Refining a nanobody against a Budviciaceae glucosaminidase-like protein

The target is a mannosyl-glycoprotein endo-beta-N-acetylglucosamidase-like domain-containing protein from Budviciaceae. The site consists of several helices and their neighbouring loops. Everything said here about structures and binding comes from computational prediction, not measurement.

Target sequence: MLVMSIGFSSAWASTGTMNHQEYSLNDKLESLPDLRKYPSGTQRKKAFLNAVVPIIDKQNALIRQDREWLLRKRLSQAWSSKEIARLQQICSNYRMQCSSNPEKVKWTELLKRVDTLPTHLVVAQAAAESGWGTSKLAQVNNNLFGMRCGSKTCGEPGNIKGYSAYDTVDDSVRAYMLNMNSHGAYGKLRESRAELRSQGDTVTADHLVNKLGRYSERGASYSRFLQRVLDNNEHLIIQAQNDVETASIRDEF

Starting nanobody: QVQLQESGGGLVQAGGSLRLSCTASGRTDEVAKMGWFRQAPGKDREFVAAINLIDGSTDNAGSVKGRFTISRDNAKNTVYLQMNSLKPEDTAVYYCAASEGVSVFPLGEYDYWGQGTQVTVSS

Numbering is sequential along each chain, with no antibody scheme. The nanobody's CDR1 and CDR2 lie against the target helix carrying F225, while CDR3 runs along target residues A128 to L137. Each step modifies the best design so far, the incumbent.

Step 1 is D29Y in CDR1, where the aspartate hydrogen-bonds to the target's N232 and, through a backbone contact, to R228. Computed binding goes down. The variant has no reliable pose, but a bulky ring may be a poor replacement for a short polar group here.

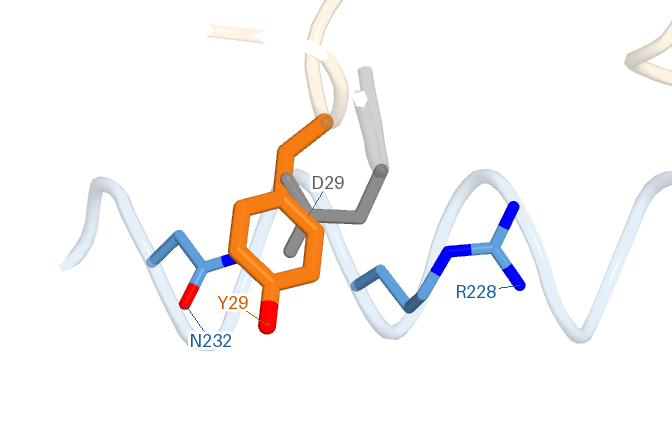
D29Y beside target R228 and N232, with the old side chain gray, the new one orange and target residues blue. In every panel, a dashed line is a polar contact in that particular model; some don't hold up in repeat predictions, and the text doesn't count them.

Step 2 combines F105V, E109Y and D111F in CDR3. F105 grazes the target's Y163, E109 rests on K136 and hydrogen-bonds to its backbone, and D111 forms a salt bridge with R36. Predicted binding is reduced, and the placement becomes uncertain. Removing two acids beside basic target residues is a plausible cause, though no substitution is isolated.

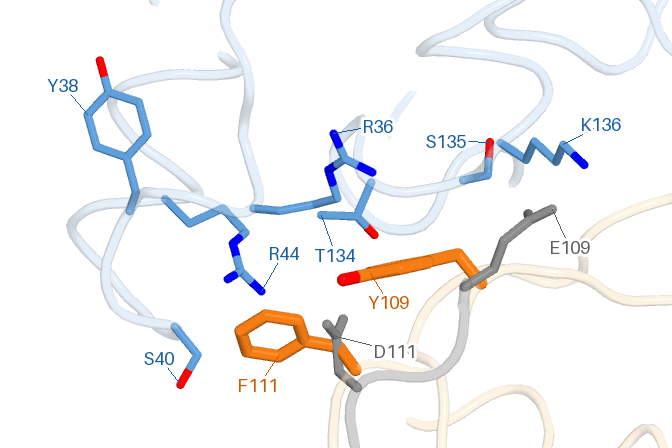
E109Y and D111F near target R36, R44 and K136.

Step 3, E100S, shortens a CDR3 residue that lies against the target's W132. The predicted effect is negative. No trustworthy pose emerges, but serine probably cannot cover the indole ring as glutamate's longer chain does.

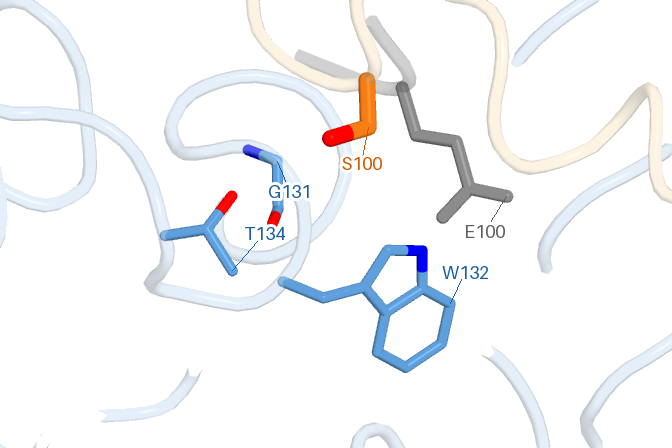
E100S with target G131, W132 and T134.

Step 4 is E30M. This CDR1 glutamate forms a salt bridge with the target's K45, hydrogen-bonds to N232 and N233, and touches V229. Computed binding goes down sharply, leaving no dependable pose. Methionine has similar reach but no carboxylate, so the polar network is the likely loss.

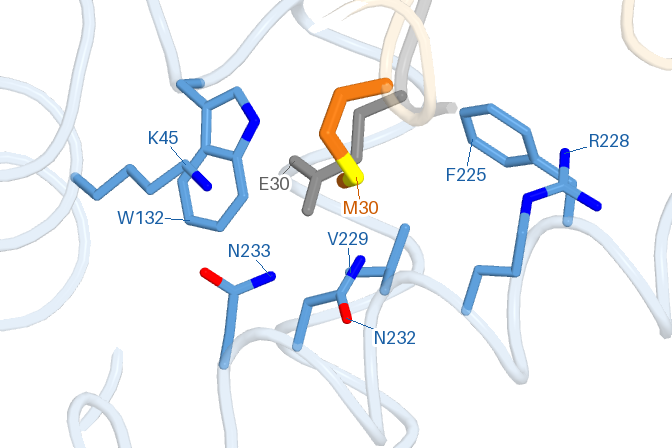
E30M among target K45, V229, N232 and N233.

Step 5 is V102I in CDR3. The valine makes backbone-to-backbone hydrogen bonds with the target's A128 and E129 and leans on E129. Predicted binding is improved, making this the incumbent. Isoleucine keeps those bonds and adds packing against A128 and Y222, while the binder's I54 now rests on S221. The extra carbon seems to fill spare room without disturbing the backbone pairing.

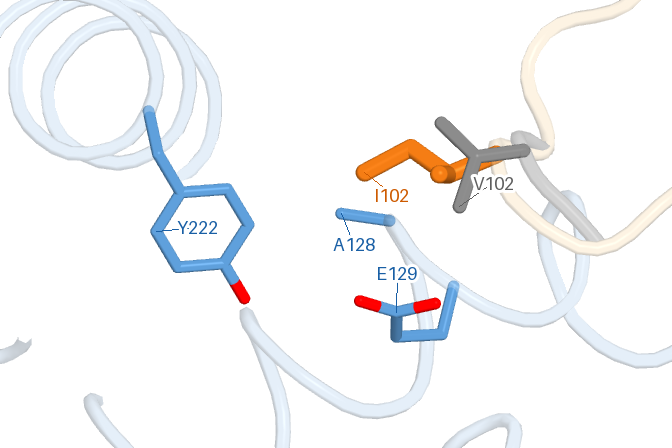
V102I with target A128, E129 and Y222.

Step 6 pairs I54F in CDR2 with G108L in CDR3. I54 sits against the target's S221, Y222 and F225, and G108 only brushes R36. The variant is expected to be a much weaker binder and cannot be placed with confidence. Either the ring or the leucine could crowd the interface.

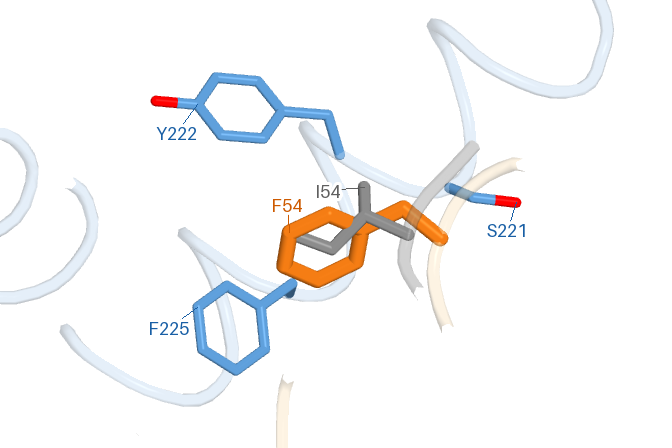
I54F with target S221, Y222 and F225.

Step 7 brings A32Y, D55Q and E100I, whose original residues contact the target's F225, R218 and W132, respectively. The predicted effect is strongly negative, with no settled pose. Tyrosine may not fit where alanine does, and two acids disappear, but these effects cannot be separated.

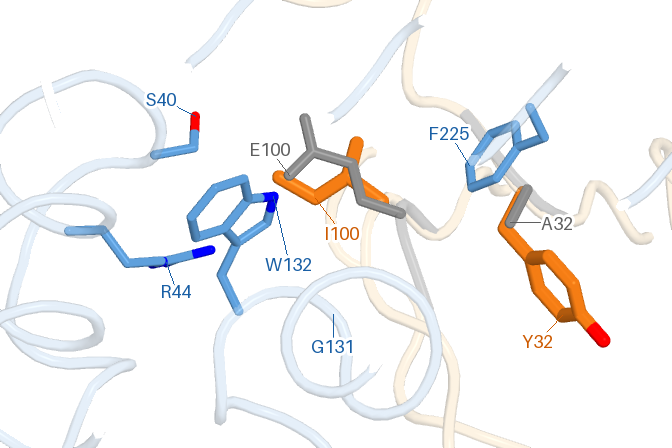
E100I and A32Y overlaid near target W132 and F225.

Step 8 is F105T. In the incumbent, this phenylalanine packs against the target's L137, I160 and Y163. Computed binding goes up, and the substitution is kept. Threonine only skims K136 and I160, and the binder's I102 gains contact with F225 while E109 loses its packing on K136. The contacts do not readily explain the gain, although a smaller residue may let the loop settle better.

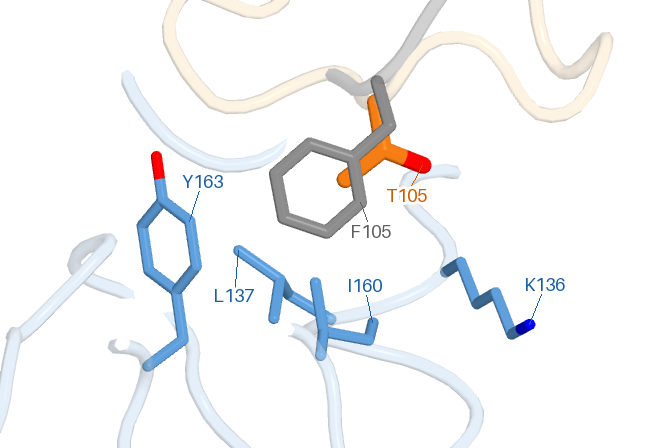
F105T with target K136, L137, I160 and Y163.

Step 9 combines D55A and G101Y. D55 lies against the target's R218, and G101 lightly touches the stretch from A128 to G131. Predicted binding is greatly reduced, and the pose is unreliable. There may be too little room for tyrosine so close to the target, though losing the acid beside R218 could also matter.

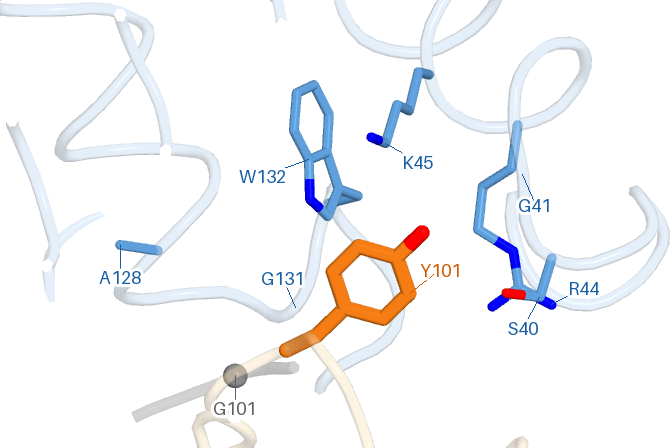
G101Y near target A128, G131 and W132.

Step 10 is E30V, replacing the glutamate that pairs with the target's K45 and hydrogen-bonds to N232 and N233. Computed binding goes down steeply, without a credible pose. Both a long and a short hydrophobic residue now fare badly here, which suggests that the carboxylate is what counts.

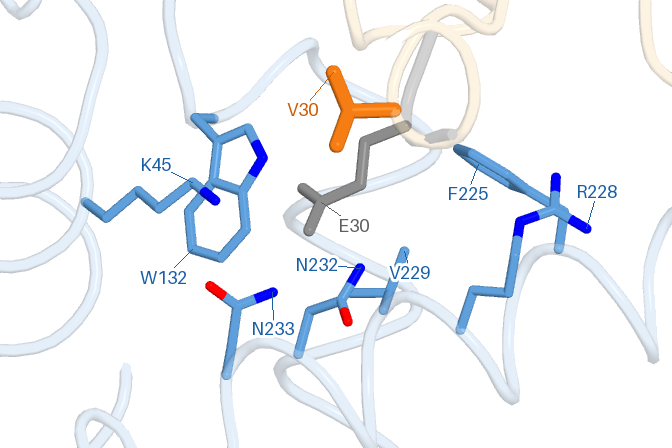
E30V among target K45, V229, N232 and N233.

Step 11 makes G101A, S103I and E109D. G101 has only glancing contacts, S103 hydrogen-bonds to the target's E129 through both backbone and side chain, and E109 touches S135 and bonds to the K136 backbone. The predicted effect is positive, and all three substitutions enter the incumbent.

A101 now packs on the target's S130, and I103 keeps the backbone bond while reaching Y163. D109 retains the glutamate's contacts, packs on K136 and adds a salt bridge to R36. Elsewhere, the binder's T105 settles against K136 and I102 leaves F225. Closer packing and the new charge pair could both help, so the credit is shared.

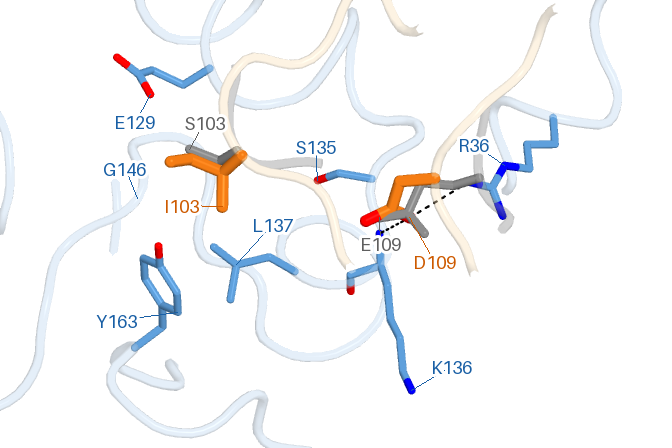
S103I and E109D with target R36, E129, K136 and Y163.

Step 12 is I102P with I103Y. Both isoleucines pair with the target's backbone at E129, with I102 also packing on A128 and Y222, and I103 on Y163. This is expected to be a far weaker binder, and no convincing pose is found. Proline lacks an amide hydrogen and probably breaks the pairing, though tyrosine's bulk may contribute.

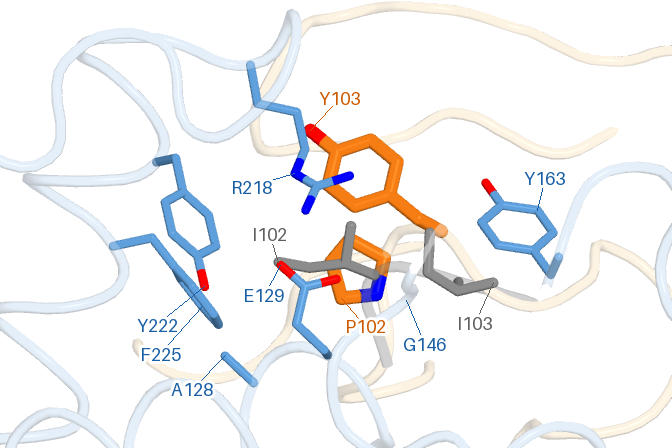
I103Y and I102P near target A128, E129, Y163 and Y222.

Step 13 is G108S, at a glycine whose backbone now hydrogen-bonds to the target's R36. Predicted binding is essentially unchanged, so the incumbent keeps glycine. Serine makes the same bond, and its side chain apparently adds little.

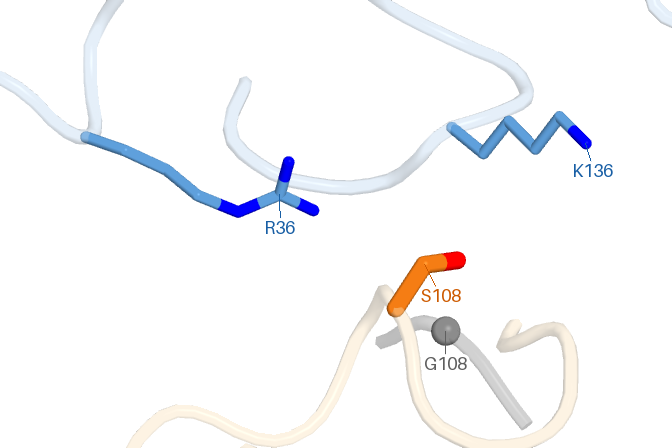
G108S with target R36 and K136.

Step 14 combines R27E in CDR1 with A101S. R27 sits near the like-charged K45 of the target, and A101 packs on S130. Computed binding goes down. E27 finds no lasting partner, while S101 stays on S130 and hydrogen-bonds to the backbone of E129 and G131. The binder's D29 and I103 gain packing on R228 and G146, but I102 loses its backbone bond to E129. That loss may outweigh the additions, although either substitution could be responsible.

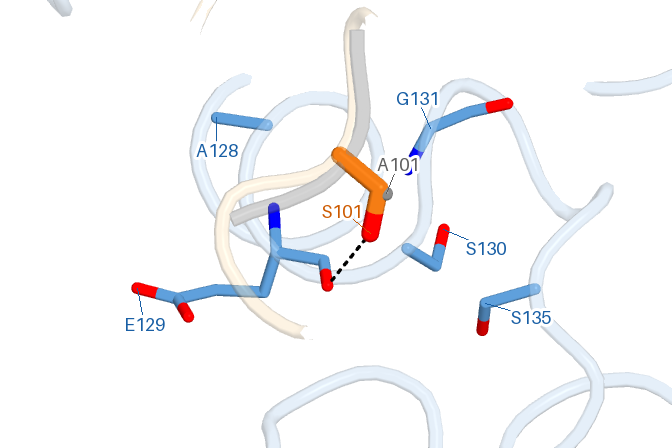
A101S with target E129, S130 and G131.

Step 15 is P106A with L107E, two CDR3 positions without steady target contact. Predicted binding is improved, and both are kept. A106 packs on the target's K136, while E107 still has no stable partner. The binder's I102 regains F225, and T105 shifts from K136 to Y163. Removing proline may let the loop relax into place, but the pair is only tested together.

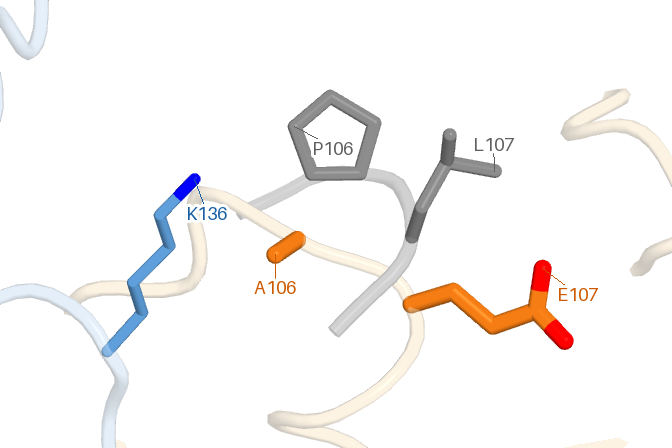
P106A and L107E in an overlay beside target K136.

The best design overall is the one from step 15, carrying G101A, V102I, S103I, F105T, P106A, L107E and E109D, all in CDR3. It has a confidently modelled interface and is expected to be a much stronger binder than the starting nanobody.

Final sequence: QVQLQESGGGLVQAGGSLRLSCTASGRTDEVAKMGWFRQAPGKDREFVAAINLIDGSTDNAGSVKGRFTISRDNAKNTVYLQMNSLKPEDTAVYYCAASEAIIVTAEGDYDYWGQGTQVTVSS

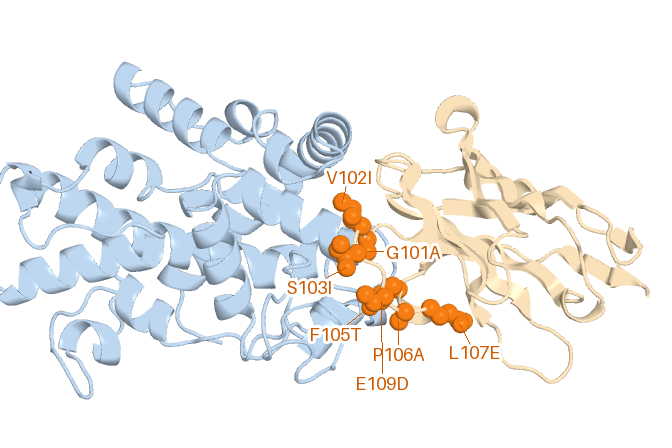
The whole final complex, with the target pale blue, the binder pale orange and side chains that differ from the start as orange spheres.

For this target, the predictions favor a CDR3 whose backbone at 102 and 103 pairs with the target's A128 and E129. Isoleucine suits both positions, reaching Y222 and F225 from 102 and Y163 from 103. Around them, modest side chains do well: threonine at 105 and, within combined substitutions, alanine at 101 and 106.

They also favor keeping the binder's acids. The evidence is clearest for E30, facing K45, N232 and N233, followed by D29 beside N232 and E100 against W132. The final model also places the binder's D55 on R218, D109 on K136 and D111 in a salt bridge with R44, with A32 and I54 covering F225, though none of these is tested alone.

What the predictions argue against is a hydrophobic residue at 30, tyrosine at 29 and serine at 100. Proline at 102 and new aromatic rings at 32, 54, 101, 103, 109 or 111 also look risky, with the caveat that each appears only alongside other substitutions.